Substitutions in a minibinder against a KaiC-like protein

A lone tryptophan, the only one in the chain, lies in the C-terminal loop that borders this binding site. The target is a KaiC-like domain-containing protein from Salinigranum, possibly a single domain of it, and the binder is a helical miniprotein of 72 residues.

Target: MSGDRRAVRGEHGLSAVELLPRLKREGCNLLVSGAVSETTANRASQLLLGSADIERKRVLVRTEKTGPVDGLLPPGVSADDRDVRVVQYRPCPEDADPLASLARRVAEAVTALDSLSPPLVGGELRLVVTSLESILADHDVLAIEQFLRCVTDAVSGVRGMGHYRYADSRAGLSSLPTERLFDAFVDLRDTPDAGQRLSIPSRQSTDWLDL

Starting binder: GSTEEELEEARRKFREIAEELMEAIENEEDERKLRRLYKEAIEIIAEYPDLPPEMRKELRPVEREAVNVILQ

The two are predicted to dock like this:
């Protein structure tokens, strides 16, 4: 009986959960995607930006033109805190490469936070890029890929945790090398309940977890 | 086939491993220990097919705890 079980097994893969300690220790970049309400996306970002009870340094990369940042931040964290940097994408006609300019400002914000005393430890830096769809509308794929490589590299350089939001199915990003750009994927849903599901290539996804 | 006693023992062992997983997550133990424990829990389900296939959902609190501890 036991020997034949080995011959027929295969679908009992290891969960993405097993890798979470390494992702926190070494830093990671996560694609967060789903056609969900802003409320659901913001709940996921609040978790990923970390509770106010835990010391975190935060970079908010706003790619929408307007709107408050309040919904992104966990309760007890203000955009005015010295440990929060907001980098607003504001392209102007005179800028020949506005995504490169944005990436430089993001790297500067990360460096500024890493220069505080004490320096950043693994998992301490938290970064969000609020809307990939906002920059996909106006830039070619190579410019987007270069921007993402610059930002993901800056986050990895301090062993931080970055997440990059896309308000649709991640299948809509098939023109980008998402498995090379990102270490993990978070799928979001609104129905039947607001939820998230973590997956890593070659690992079994988590179940749907309430947000 | 498994007897009722064997299934009850398998359930107890599975839940003991789930508790050990929760403790390992709270102590922020490394990925190798989490991998080993998770594999042991899944192998019980594979070894005892008379257990409900939904028993894997009893690991959902472990997954939730891991996400909450690590991602925050």
């Amino acid at each position: 009986m036991s020997g034949d079980r080995r011959a027929v097994r295969g679908e009992h893969g290891l969960s993405a959960v097993e890798l979470l300690p390494r992702l926190k220790r070494e830093g990671c970049n996560l694609l967060v995607s789903g056609a969900v309400s802003e409320t659901t996306a913001n709940r996921a970002s609040q978790l990923l930006l970390g509770s106010a009870d835990i010391e975190r340094k935060r970079v908010l990369v706003r790619t929408e033109k307007t709107g408050p940042v309040d919904g992104l931040l966990p309760p007890g964290v203000s955009a005015d805190d010295r440990d929060v940097r907001v980098v607003q994408y504001r392209p102007c006609p005179e800028d020949a490469d506005p995504l490169a300019s944005l990436a430089r400002r993001v790297a500067e914000a990360v460096t500024a936070l890493d220069s505080l005393s004490p320096p950043l430890v693994g998992g301490e830096l938290r970064l969000v890029v609020t809307s990939l769809e906002s920059i996909l509308a106006d830039h070619d794929v190579l410019a987007i890929e270069q921007f993402l490589r610059c930002v993901t590299d800056a986050v990895s350089g301090v062993r931080g945790m970055g997440h990059y939001r896309y308000a649709d199915s991640r299948a809509g990003l098939s023109s980008l090398p998402t498995e090379r750009l990102f270490d993990a994927f978070v799928d979001l849903r609104d129905t039947p309940d607001a939820g998230q599901r973590l997956s890593i290539p070659s690992r079994q996804s988590t179940d749907w977890l309430d947000l | 086939g498994s007897t009722e006693e064997e299934l009850e023992e398998a359930r107890r062992k599975f839940r003991e491993i789930a508790e050990e997983l929760m403790e390992a997550i709270e102590n922020e133990e490394d990925e190798r220990k989490l991998r080993r424990l998770y594999k042991e829990a899944i192998e019980i389900i594979a070894e005892y097919p008379d257990l409900p296939p939904e028993m894997r959902k009893e690991l959902r609190p472990v997954e939730r705890e891991a996400v909450n501890v690590i991602l925050q």

All structures here are computed, and every verdict on binding comes from a prediction of the interface rather than a measurement.

At the outset, binder helix 2 lies against target E18, P21 and R22. Helix 3 runs past target V17, L20 and L209 and ends near L47 and L48. Each variant is made from the best design so far, the incumbent, and compared with it. Substituted positions always belong to the binder.

Variant 1. K57E/V67D alters helix 3, where K57 grazes target D207 and V67 rests against target L209. The variant is predicted to bind far less strongly than the incumbent. No reliable complex emerges. Aspartate probably suits the leucine surface poorly, and E57 may repel D207, but the two effects cannot be separated.

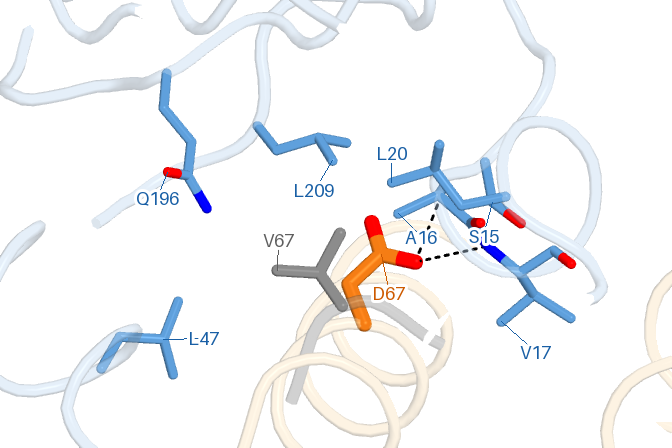
V67D near target V17, L20 and L209, with the old side chain gray, the new one orange and target residues blue. Dashes in these pictures mark polar contacts in a single prediction; only those that persist from model to model count as bonds in the text.

Variant 2. E29Q/L34F changes a loop glutamate that brushes target P21 and a helix 2 leucine touching target E18 and P21. Following these substitutions, predicted binding is about as strong as before, and the incumbent stays. Q29 makes no lasting contact. F34 also reaches target V17, but binder A66 loses that residue and binder R35 loses its salt bridge to E18, so gains and losses may cancel.

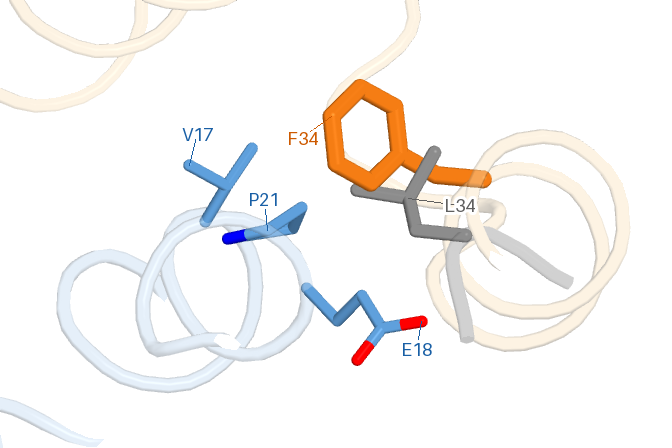
L34F with target V17, E18 and P21.

Variant 3. Consider P52E/I70E, both in helix 3. P52 has no lasting target contact, while I70 touches target L20, P21 and K24. The pair is predicted to help binding and becomes the incumbent. E52 stays clear of the target, and E70 retains L20 and P21. An acid near K24 could be favorable, as could removing a proline from a helix, but neither substitution can claim the credit alone.

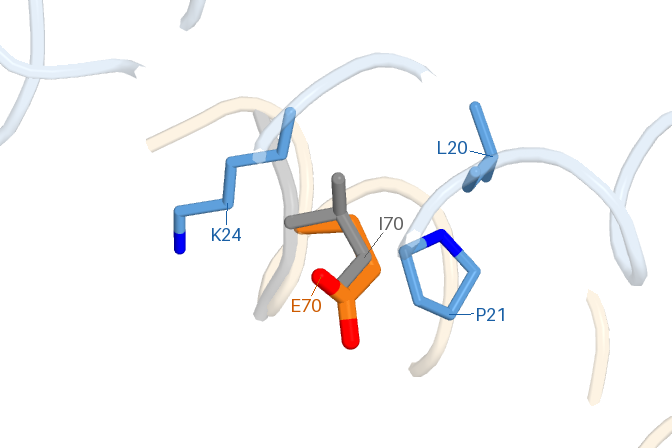
I70E with target L20, P21 and K24.

Variant 4. In R56W/Q72L, binder R56 starts in faint contact with target Q204. The terminal Q72 touches target L47 and hydrogen-bonds through its backbone to target K24, R56 and R126. The variant is expected to bind far more weakly than the incumbent. It has no dependable placement on the target. Both substitutions put hydrophobic groups near polar partners, and either could be responsible.

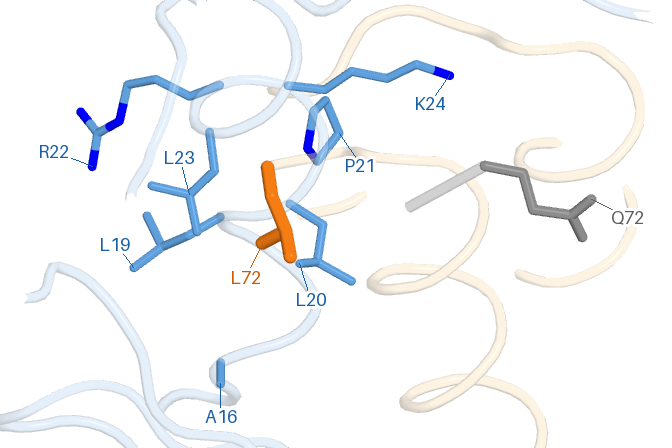
Q72L, overlaid on the earlier design's pose, near target L20, P21 and K24.

Variant 5. L71Y replaces the leucine at the end of helix 3, which touches target L48 and makes a backbone hydrogen bond to target R126. Following this substitution, the binder is predicted to bind more strongly, and it becomes the incumbent. Tyrosine keeps both interactions, adds target L47 and hydrogen-bonds to target Q196. The larger ring probably fills space that leucine leaves empty.

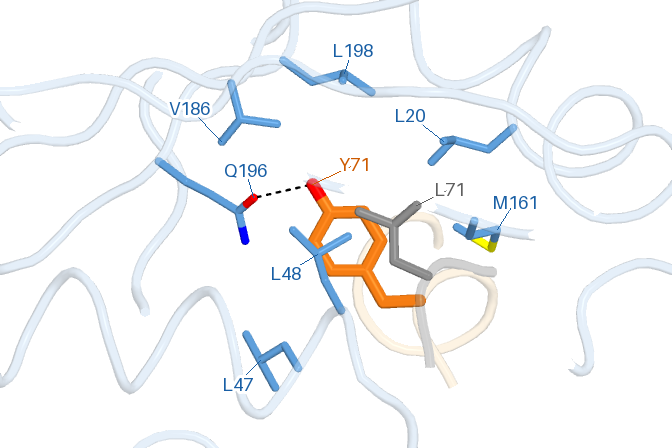
L71Y with target L47, L48 and Q196.

Variant 6. Take E70R. In the incumbent, E70 touches target L20 and P21 and engages target K24 through both a backbone hydrogen bond and a salt bridge. The substitution is predicted to hurt binding greatly. Arginine keeps the packing and the backbone bond but loses the salt bridge. Placing a positive charge beside the lysine is the likely cost.

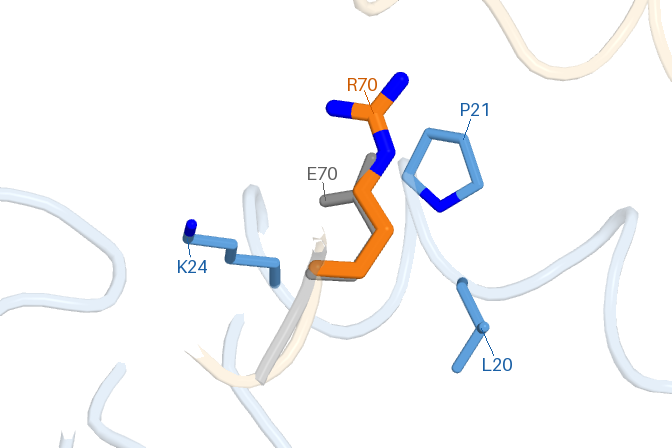
E70R with target L20, P21 and K24.

Variant 7. Y71T exchanges the ring that contacts target L47, L48 and Q196 for a small, branched side chain. In the model, this variant binds far less strongly than the incumbent. Threonine retains only L48 and the backbone bond to target R126, and binder E70 loses its bonds to target K24. Too little bulk seems to remain here to seat the helix end.

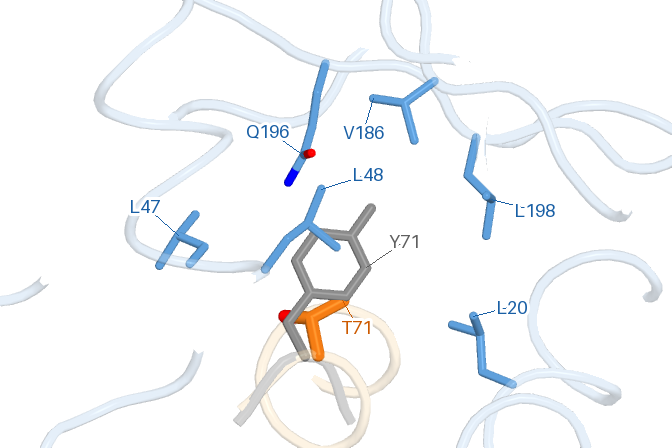
Y71T with target L47, L48 and Q196.

Variant 8. E63G removes a helix 3 side chain that lies against target V17, T206 and L209 and hydrogen-bonds to target S15 and the backbone of D207. Following this substitution, predicted binding is far weaker. The complex can no longer be modelled with confidence. Glycine cannot bridge these two stretches of the target, and it may also loosen the helix.

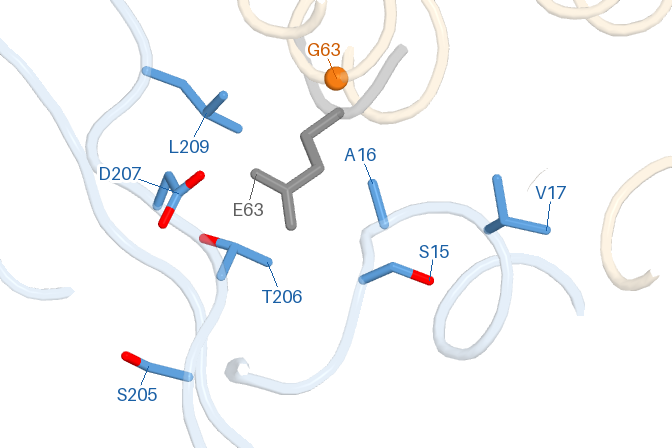
E63G with target S15, V17, T206, D207 and L209.

Variant 9. Consider Y71F, which removes the hydroxyl from the tyrosine that touches target L47 and L48 and hydrogen-bonds to Q196. It is predicted to help binding and gives the new incumbent. Phenylalanine gives up Q196, keeps both leucines and adds target L20, L30 and V186. Without a polar tip to satisfy, the ring apparently settles further into a hydrophobic pocket, a gain that seems to outweigh the hydrogen bond.

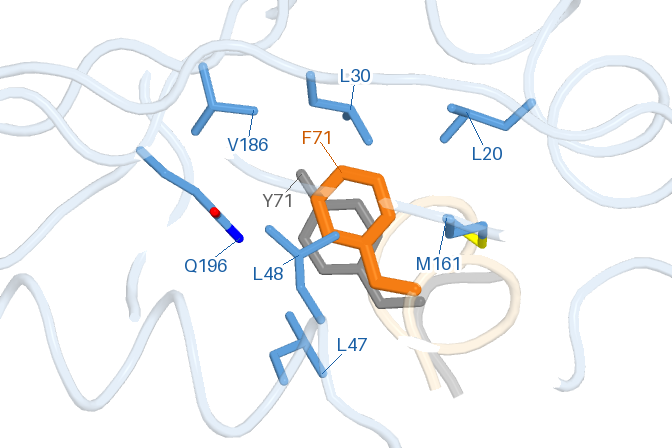
Y71F with target L20, L30, L47, L48, V186 and Q196.

Variant 10. E31D shortens a helix 2 glutamate that touches target P21 and R22 and forms a salt bridge with target R25. The variant is computed to bind less strongly than the incumbent. Aspartate keeps P21 and the salt bridge but loses R22, and binder R35 parts from target E11. With the charge unchanged, reach is probably what matters.

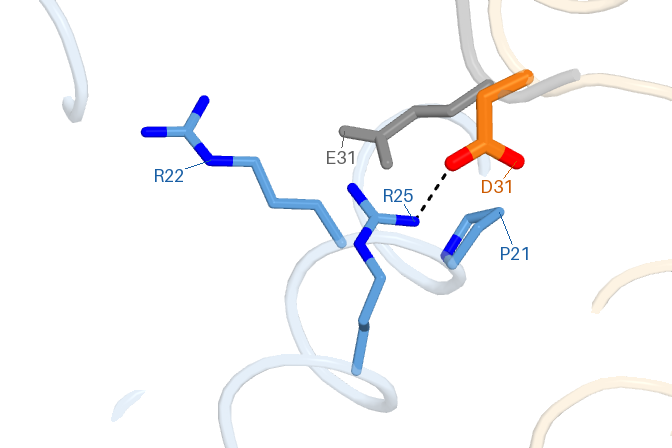
E31D with target P21, R22 and R25.

Variant 11. Q72Y replaces the terminal glutamine, which now touches target L47 and makes a backbone hydrogen bond to target R56. Following this substitution, the binder is expected to bind far more weakly. Tyrosine adds target L48 and hydrogen bonds to target R126 and Q196, yet binder R35 loses its salt bridges to target E11 and E18. Accommodating the ring may shift the whole binder, so local gains can mislead.

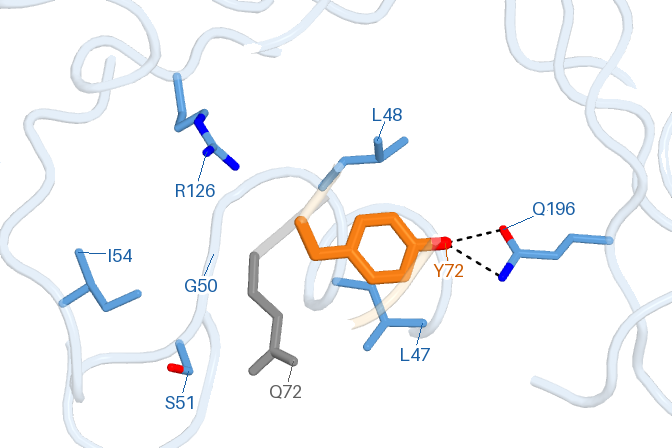
Q72Y with target L47, L48, R126 and Q196.

Variant 12. Take Q72I, at the same glutamine beside target L47 and R56. It is predicted to hurt binding greatly. Isoleucine preserves both contacts, so these do not explain the result. Elsewhere, binder R64 loses its hydrogen bond to the backbone of target D210, and binder R35 loses target E11. A hydrophobic terminus may fit this partly polar rim poorly.

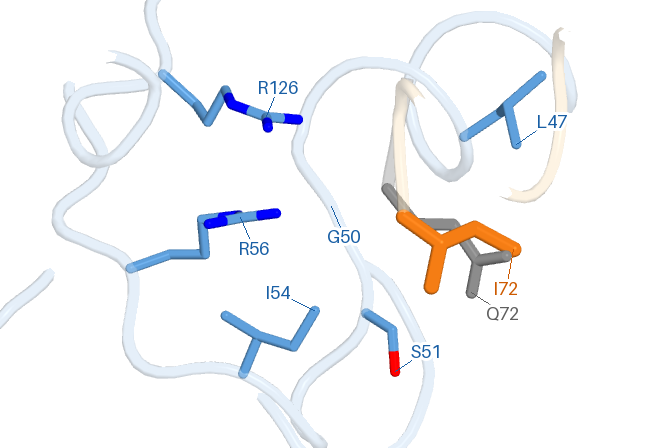
Q72I with target L47, S51 and R56.

Variant 13. E63D shortens the glutamate that links target S15 and V17 with T206, D207 and L209. The variant is predicted to bind less strongly than the incumbent. Aspartate still touches V17 and L209 but loses T206 and the hydrogen bonds to S15 and D207. Taken with glycine, this suggests that the carboxylate needs the full length of glutamate to reach its partners.

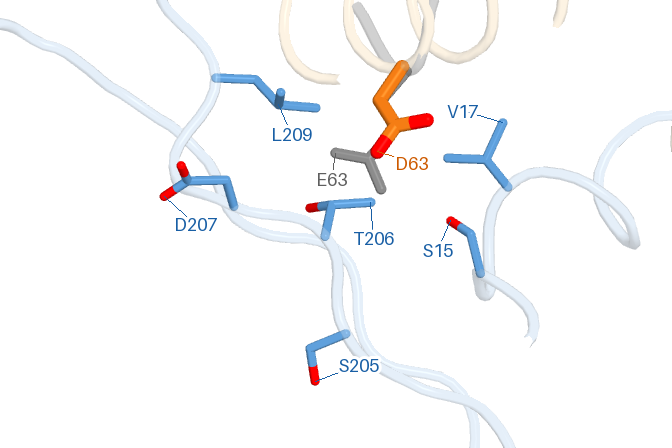
E63D with target S15, V17, T206, D207 and L209.

Variant 14. E31D/F71Y alters both the glutamate beside target P21, R22 and R25 and the ring in the leucine-lined pocket. Following these substitutions, predicted binding is far weaker. D31 loses the salt bridge and only skims P21 and R22, while Y71 trades target L20, L30 and V186 for Q196. Each residue has fared worse in a single comparison, so their costs probably combine.

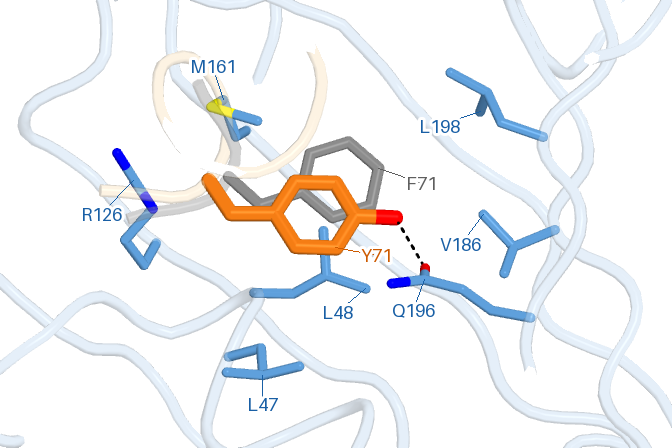
F71Y with target L47, L48, V186 and Q196.

Variant 15. Consider E31D/F71P. Again E31 begins paired with target R25, and F71 sits in the pocket with its backbone bonded to target R126. The pair is predicted to hurt binding greatly. No trustworthy binding arrangement is found. Since E31D alone costs less, proline probably adds to the damage by vacating the pocket and distorting the helix end.

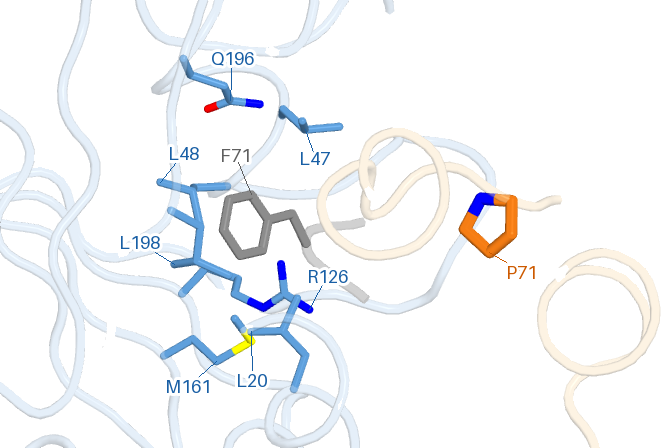
F71P, overlaid on the earlier design's pose, near target L20, L47, L48 and R126.

Variant 16. Q72N shortens the terminal amide that contacts target L47 and R56. The variant is modelled as binding less strongly than the incumbent. Asparagine leaves L47 for target S51 and I54 and adds a backbone bond to target R126, while binder E70 loses its salt bridge to target K24. The penalty is milder than with tyrosine or isoleucine, suggesting that an amide suits the position and that its length also counts.

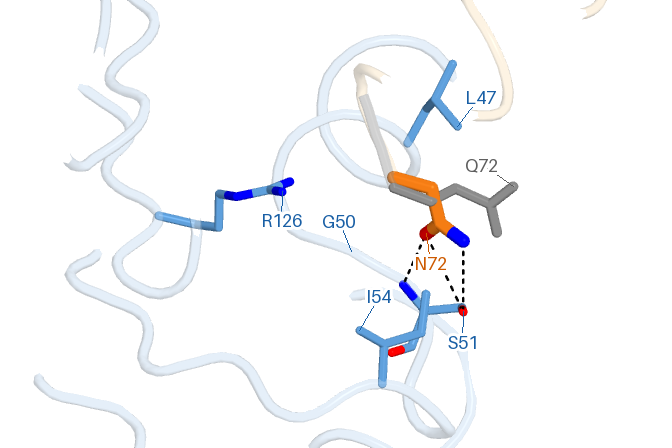
Q72N with target L47, S51, I54 and R126.

Variant 17. E52W replaces a helix 3 glutamate with no lasting target contact. Following this substitution, the binder is predicted to bind more weakly. Tryptophan finds no steady partner either, and binder R35 loses contacts with target E11 and E18. Nothing at position 52 itself accounts for the outcome, so the effect may be indirect.

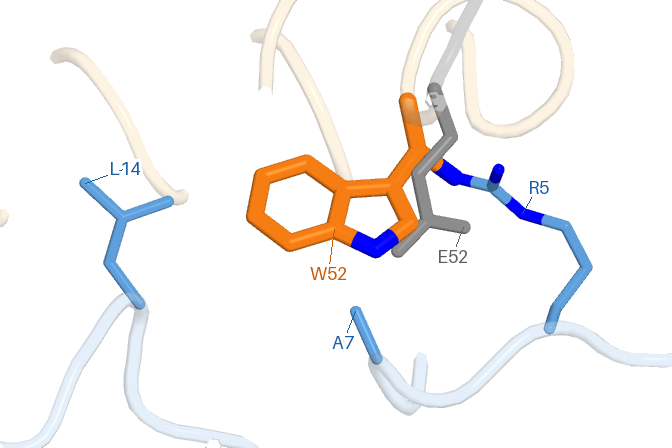
E52W with target R5, A7 and L14.

Variant 18. Take E70W/F71V, where E70 forms a salt bridge with target K24 and F71 touches target L20, L30, L47, L48 and V186. The pair is predicted to leave binding about unchanged, and the incumbent stays. V71 keeps L47, L48 and its backbone bond to R126. W70 gives up the salt bridge but spreads over target L20, L23, K24, L30, M161 and L198. It appears to supply, from the neighboring position, the hydrophobic bulk that valine lacks.

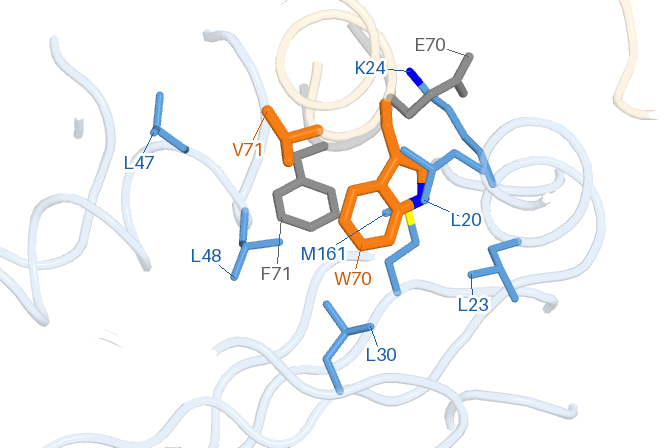
E70W/F71V with target L20, L23, K24, L30, L47, L48 and M161.

The best design overall is variant 9, which carries P52E/I70E/L71F relative to the start. Its interface is modelled with confidence, and it is predicted to bind far more strongly than the starting binder.

Final binder: GSTEEELEEARRKFREIAEELMEAIENEEDERKLRRLYKEAIEIIAEYPDLEPEMRKELRPVEREAVNVEFQ

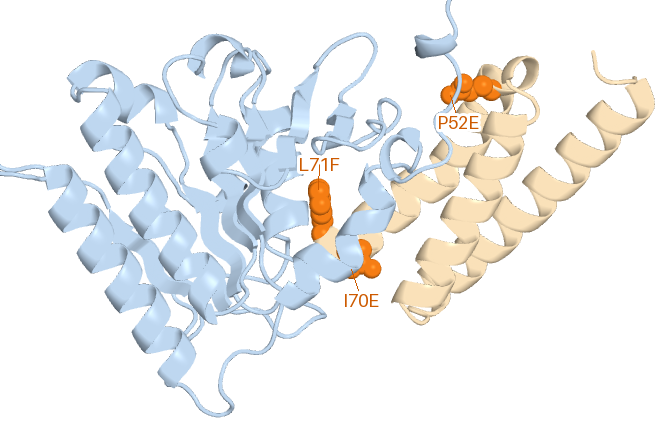
The whole final complex, with the target pale blue, the binder pale orange and side chains that differ from the start as orange spheres.

The predictions favor a large nonpolar side chain in the target pocket formed by L20, L30, L47, L48 and V186. Phenylalanine at binder position 71 serves best, ahead of tyrosine and then leucine. Threonine and proline fare badly, and valine holds level only as tested, alongside W70. Otherwise, position 70 favors glutamate over arginine next to target K24.

Around the pocket, the predictions favor polar side chains with enough reach: E63 for target S15 and the D207 backbone, E31 for target R22 and R25, and Q72 at the terminus. Binder V67 against target L209, the salt bridges from binder R35 to target E11 and E18, and the polar E52 appear worth keeping, on less direct evidence. The changes to avoid are shortening E31 or E63, placing a positive charge beside target K24, emptying the pocket, and putting a bulky or hydrophobic residue at position 72.